Designing a minibinder against a mussel HEPN domain protein

The target, a DZIP3-like HEPN domain-containing protein from Mytilus (possibly just one domain of it): MVKVALNILADVLFDLLRLETYRDPTYLLCSRSQCDITFLYGEHRRMNKHIPSNSSKRHCPWGGHWPDIAVTDNALGDDIERIRLTRNELQHMKIFPLENTRYTELCTILQDVLNRFDKHINPSHLYTDRLNKILENTVEREDVECFKLEIKSKL

The starting binder, 63 residues long: GLEELEEAFEITDRQIDTALDKEKENAGSKKARHYYTNEILRLMARFNQLAKEIQAEKARQAQ

Here is the predicted structure of the unmutated complex.
Amino acid sequence: MVKVALNILADVLFDLLRLETYRDPTYLLCSRSQCDITFLYGEHRRMNKHIPSNSSKRHCPWGGHWPDIAVTDNALGDDIERIRLTRNELQHMKIFPLENTRYTELCTILQDVLNRFDKHINPSHLYTDRLNKILENTVEREDVECFKLEIKSKL
Amino acid sequence: GLEELEEAFEITDRQIDTALDKEKENAGSKKARHYYTNEILRLMARFNQLAKEIQAEKARQAQ
């Protein structure tokens, strides 16, 4: 589940990189299977084409934390930063996603980010459709009932 | 107070069940599945938040 969500984010960064480089015969884009989010983020940061808004006025617009991104910051670079930050949080989650309110917050953030990339990239299979399919599978009645029982047990 | 929090918790519990029922009833529509999936996730977050507030209020009243 987390792994499938991370693959969607890697596909976004890869597709964006391909879109930005396909007319540059000197750029050698590796295969998607050879790329992870760390590499792809690094390439976008190195190319510096989609610069984050930098509302916090940091020395470097890249590499900030969640408070460095205003809710209204919707540049592609801000969304590339959101992908990095979301990936870092998802890799460190140790509890079931439905029992973690941060997980549901991250899902909302991702839906907004992916909606913007759907419009910008226009992939043949919308990123939001892929995420929503995963999320539909996480809200099956049995999983939701387990979530409610776990929460009630703590009262 | 605690009574209001517990009431909101029970209402949210029932709203989750309703949203699950509506998602199933509308499963033929991609737009509806998306809508109710998000509604269920939002309600689950609220359910968890209310539980935390109930725990905090019970702890305060026990002092």

The binder lays two helices across a mostly helical site. Target residues L98, L135, V139, V144, F147, I151 and L155 offer a hydrophobic surface, bordered by acidic D129 and E136 and basic R141, K148 and K152. Residues numbered 98 and up are always the target's, and lower numbers are the binder's. All structures and binding outcomes here are computed, and none has been measured.

1. Q: In the starting binder, E23 grazes target V139 and N48 rests on I151. Is binding better or worse with E23R/N48I?

A: Better, by prediction, and both mutations carry forward. R23 hydrogen-bonds to the backbone of V139, while I48 settles against L98 and F147. A long hydrogen-bond donor and a nonpolar side chain each plausibly suit these spots, though either could account for the gain.

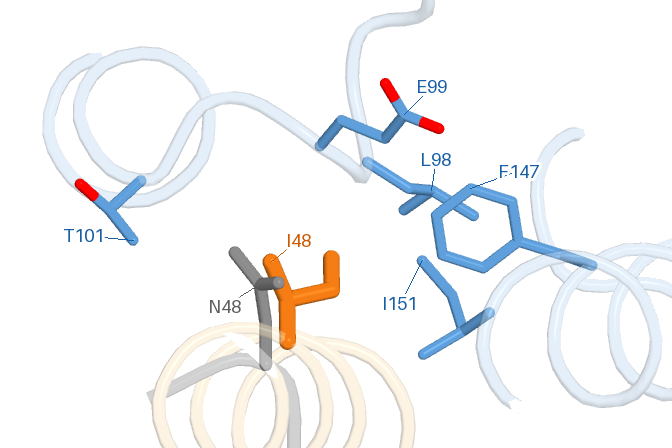
N48I near target L98, F147 and I151, with the old side chain in gray, the new one in orange and target residues in blue. These views use one predicted model apiece and draw its polar contacts as dashes; the discussion ignores those that don't recur across predictions.

2. Q: N38 hydrogen-bonds to target Q111, I40 lies against V139, and K52 brushes E99. Does N38Q/I40W/K52R bind more tightly or more loosely than the best design so far?

A: More loosely, the prediction says. Q38 keeps the hydrogen bond, W40 reaches L98, V139 and V144, and R52 forms a salt bridge with E105. But R23 loses its backbone bond and L41 leaves L135 and V139, so the bulky tryptophan may be displacing its neighbors.

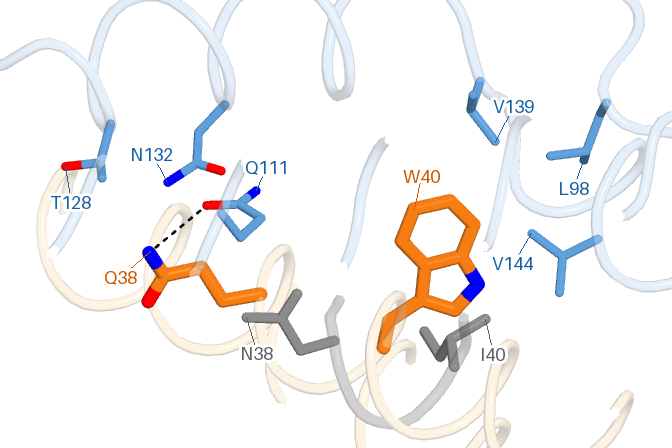
I40W and N38Q with target L98, Q111, V139 and V144.

3. Q: A19 has no steady target contact, H34 touches Q111 and hydrogen-bonds to N132, and I48 sits on L98 and F147. Can A19S/H34R/I48A out-bind the best design so far?

A: Yes, it is predicted to, and all three are kept. S19 stays clear of the target, R34 leans on N132, and A48 only skims F147 and I151. Meanwhile M44 gains V139 and A51 gains L155. A smaller residue 48 may let the helix sit closer, or arginine may suit nearby acidic D129.

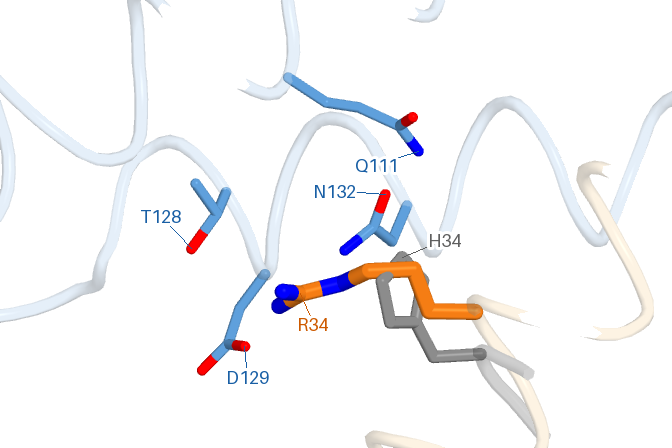
H34R beside target Q111, D129 and N132.

4. Q: K22 makes no lasting target contact, A45 grazes T101 and T104, and A48 skims F147 and I151. With K22M/A45M/A48N, which way would binding move?

A: Downward, most likely. M22 stays off the target, M45 packs against L98, T101 and T104, and N48 returns to I151, while A51 loses L155. Larger side chains at 45 and 48 may prop the helix away from the surface.

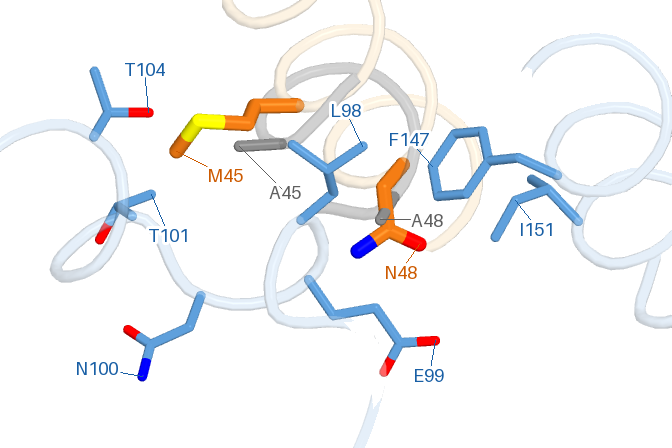
A45M and A48N near target L98, T101, T104 and I151.

5. Q: K30 forms a salt bridge with target D129, and F47 nestles among K148, I151 and K152. If we swap in K30Q/F47N, does the binder hold on any differently?

A: Yes, its predicted hold weakens. Neutral Q30 hardly reaches D129, and N47 has no steady partner. Losing the charge pair, placing a polar group by a nonpolar patch, or both could be responsible.

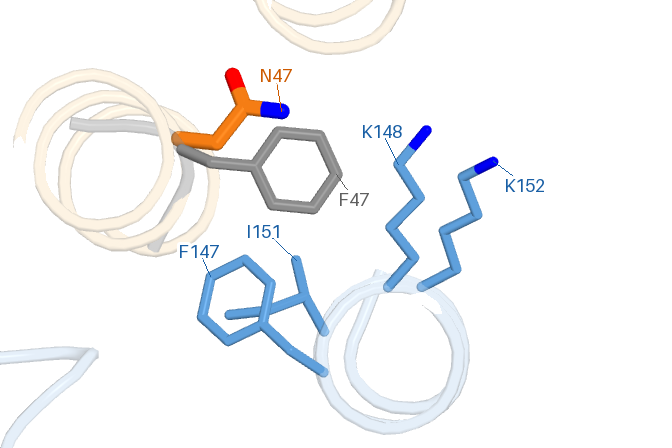
F47N facing target F147, K148, I151 and K152.

6. Q: R23 bonds to the backbone of target V139, R33 pairs with E136, and R34 leans on N132. Should I prioritize R23Q/R33E/R34K?

A: No, predicted binding falls sharply, and the binder shifts position. Q23 retains the backbone bond and joins E33 against T138, while K34 has no stable contact. The links from K30 to D129 and N38 to Q111 also break. Stripping positive charge from beside an acidic stretch of the target is a likely cause.

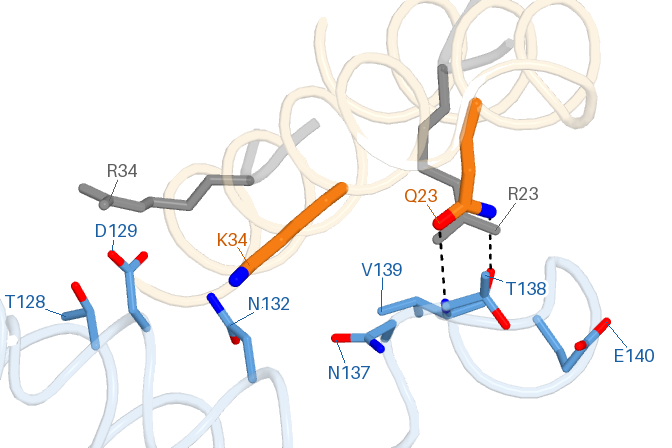
R23Q and R34K near target D129, N132, T138 and V139.

7. Q: F9 covers target I151, K152 and L155, next to F47 on K148, I151 and K152. Is binding better or worse with F9S/F47L?

A: Neither; the prediction is about the same, so the phenylalanines stay. S9 lets go of the target, L47 touches F147, and A51 and Q55 lose L155. The contacts do not explain why so much lost packing costs so little.

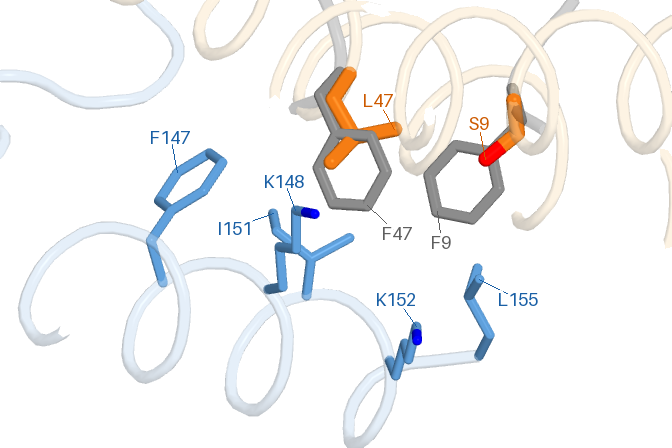
F47L and F9S with target F147, I151, K152 and L155.

8. Q: K58 only just reaches target L155. Does K58R bind more tightly or more loosely?

A: It is expected to bind about as well, and is not kept. R58 is just as marginal a contact, as one might expect when trading positive side chains at the rim.

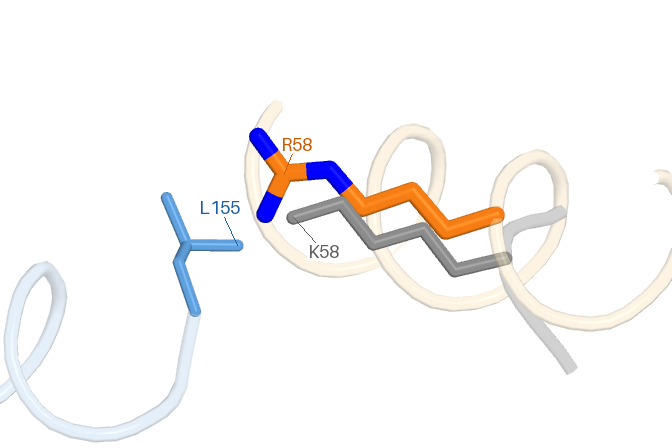
K58R beside target L155.

9. Q: I16 rests on target K148, and A51 on L155. Can I16Y/A51M out-bind the best design so far?

A: No, it falls far short in the prediction. The binder has no reliable placement, so there are no new contacts to read. Both side chains grow, and crowding is one possibility.

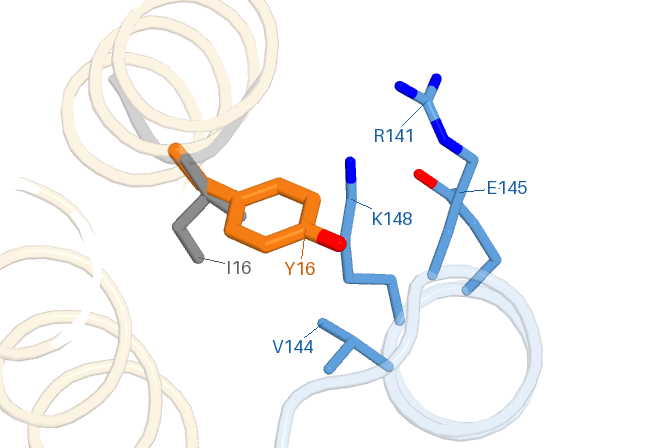
I16Y near target V144, E145 and K148.

10. Q: A51 touches only target L155. If the best design so far acquires A51L, which way would binding move?

A: Probably nowhere, and alanine stays. L51 reaches I151, K154 and L155, but D13 loses some packing on K148 and Q55 on L155, perhaps cancelling the gain. Since 51 tolerates a larger residue, I16Y becomes the likelier suspect in trial 9, though it is never tried alone.

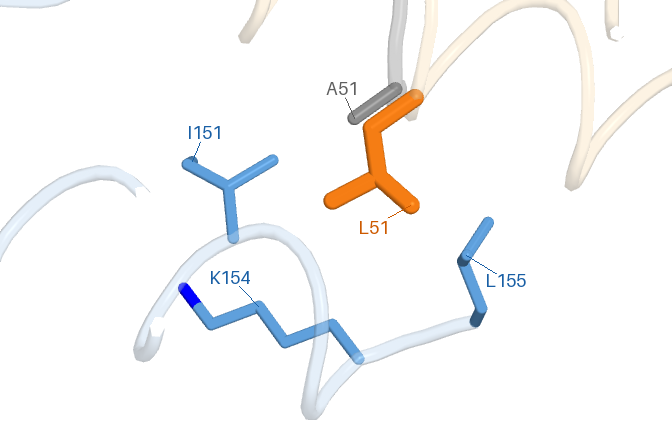
A51L with target I151, K154 and L155.

11. Q: A45 lightly brushes target T101 and T104. Does the A45P variant hold on any differently?

A: Yes, it is predicted to hold on better, and the proline carries forward. P45 packs against E99, N100 and T101, where a target loop enters a helix, and M44 picks up L98. Proline usually strains a helix, but its compact ring seems to fit this corner, perhaps helped by a slight bend.

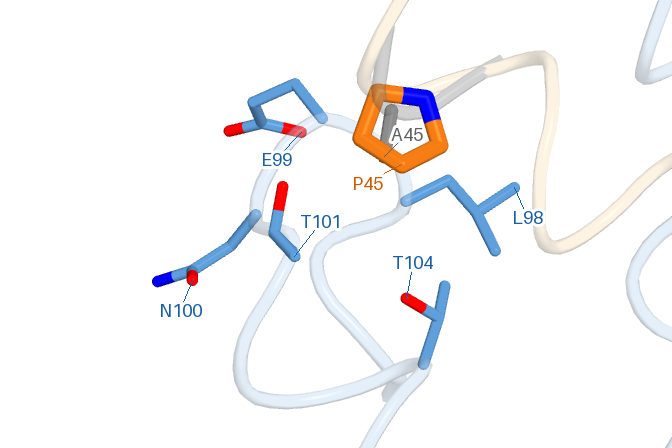
A45P near target L98, E99, N100 and T101.

12. Q: K30 pairs with target D129, R34 leans on N132, and A48 now touches E99. Should I prioritize K30A/R34H/A48H?

A: No, computed binding falls. H34 regains Q111 and the hydrogen bond to N132, and H48 spans E99, F147 and I151. However, A30 abandons D129 and A51 slips off L155. The added contacts apparently cannot offset two lost positive charges, extra bulk at 48, or both.

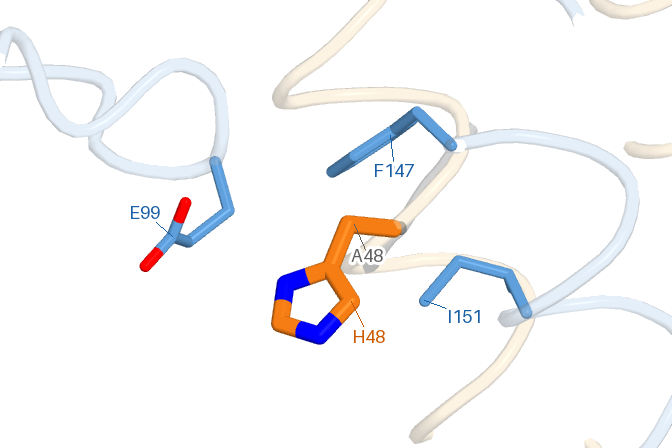
A48H with target E99, F147 and I151.

13. Q: Beyond K30's bridge to target D129, T37 lies on L135 and E136, and M44 on L98, V139, V144 and F147. Is binding better or worse with K30E/T37K/M44I?

A: Far worse, by prediction. E30 faces D129 with the same charge, K37 adds a hydrogen bond to N132, and I44 no longer reaches V139. N38 also loses Q111. Repulsion may combine with a poorer fit for the shorter, branched isoleucine.

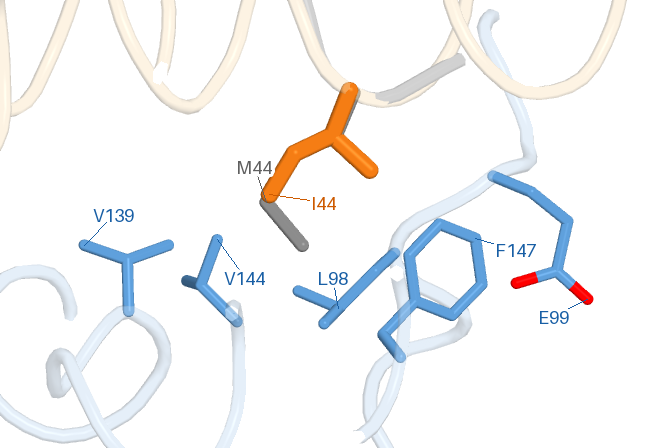
M44I among target L98, V139, V144 and F147.

14. Q: K30 pairs with target D129, P45 sits on E99, N100 and T101, and F47 contacts F147, K148, I151 and K152. Does K30P/P45N/F47M bind more tightly or more loosely?

A: Much more loosely, the model suggests. P30 merely grazes E136, N45 touches only T104, and M47 keeps only K148. Three contact points erode together, and proline at 30 may also disturb the helix, so the blame cannot be divided.

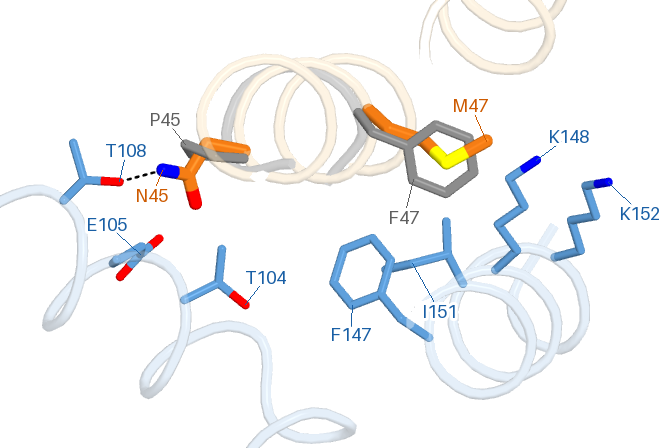
P45N and F47M near target T104, F147 and K148, with the old binder laid onto the new pose.

15. Q: K30 bridges to target D129, and N38 hydrogen-bonds to Q111. Can K30E/N38S out-bind the best design so far?

A: No, it is expected to fall short. E30 again puts acid beside acid, and S38 seems too short to keep the bond to Q111. The drop is smaller than in trial 13, hinting that T37K or M44I added to the damage there.

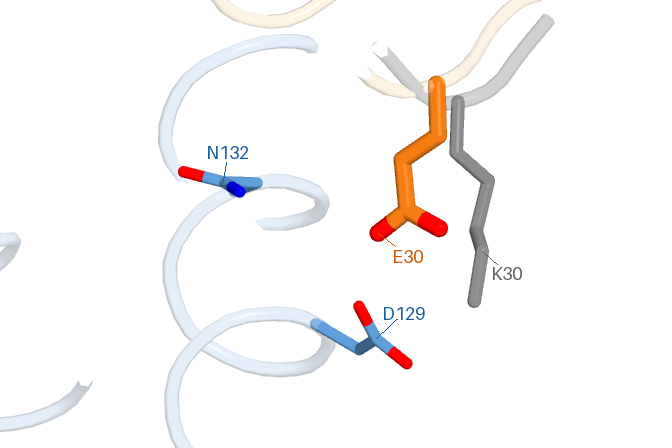
K30E beside target D129 and N132.

16. Q: L20 packs against target R141 and V144, and I54 against L155. With L20T/I54K, which way would binding move?

A: Steeply downward, most likely. No trustworthy pose emerges. Both mutations replace hydrophobic contacts with more polar side chains, which could undo the packing, but neither is tested separately.

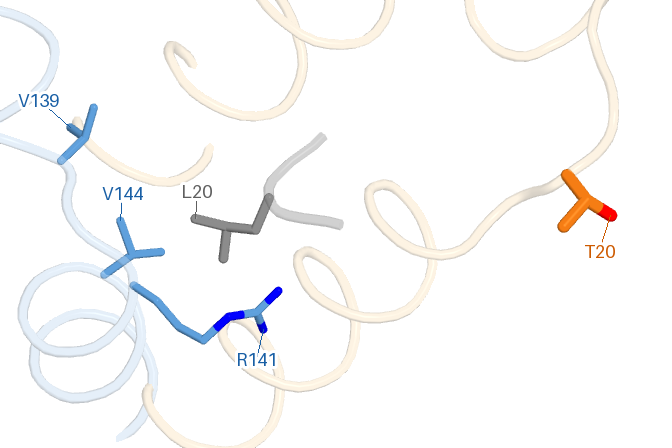
L20T near target V139, R141 and V144, with the variant laid onto the earlier design's pose.

The best design overall comes from trial 11 and carries A19S/E23R/H34R/A45P/N48A: GLEELEEAFEITDRQIDTSLDKRKENAGSKKARRYYTNEILRLMPRFAQLAKEIQAEKARQAQ

It has a confidently modelled interface and is predicted to bind far better than the starting design.

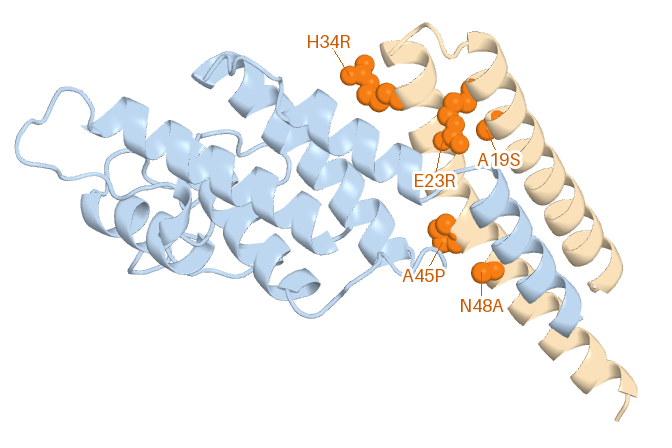
The whole final complex, with the target in pale blue, the binder in pale orange and side chains that differ from the start as orange spheres.

So what does this target want? The predictions favor a nonpolar center, with binder I40, L41 and M44 covering target L98, L135, V139, V144 and F147, and I16, L20 and I54 packing alongside. They favor compact residues at 45 and 48: proline against the target's loop, the only mutation to bring a gain on its own, and alanine a turn away. F9 and F47 make broad contacts, but serine and leucine together can stand in for them, and 51 and 58 also allow some latitude.

Around that center, the predictions favor complementary charges. Binder K30, R33 and R34 face the target's acidic D129 and E136 region, while D13, D17 and D21, never varied here, pair with K148, K152 and R141. R23 and N38 supply hydrogen bonds to the V139 backbone and Q111. Every variant lacking K30 fares worse, though each has other mutations too. With the same caveat, the predictions argue against acids at 30 or 33, large aromatics at 16 or 40, and polar replacements at 20 or 54.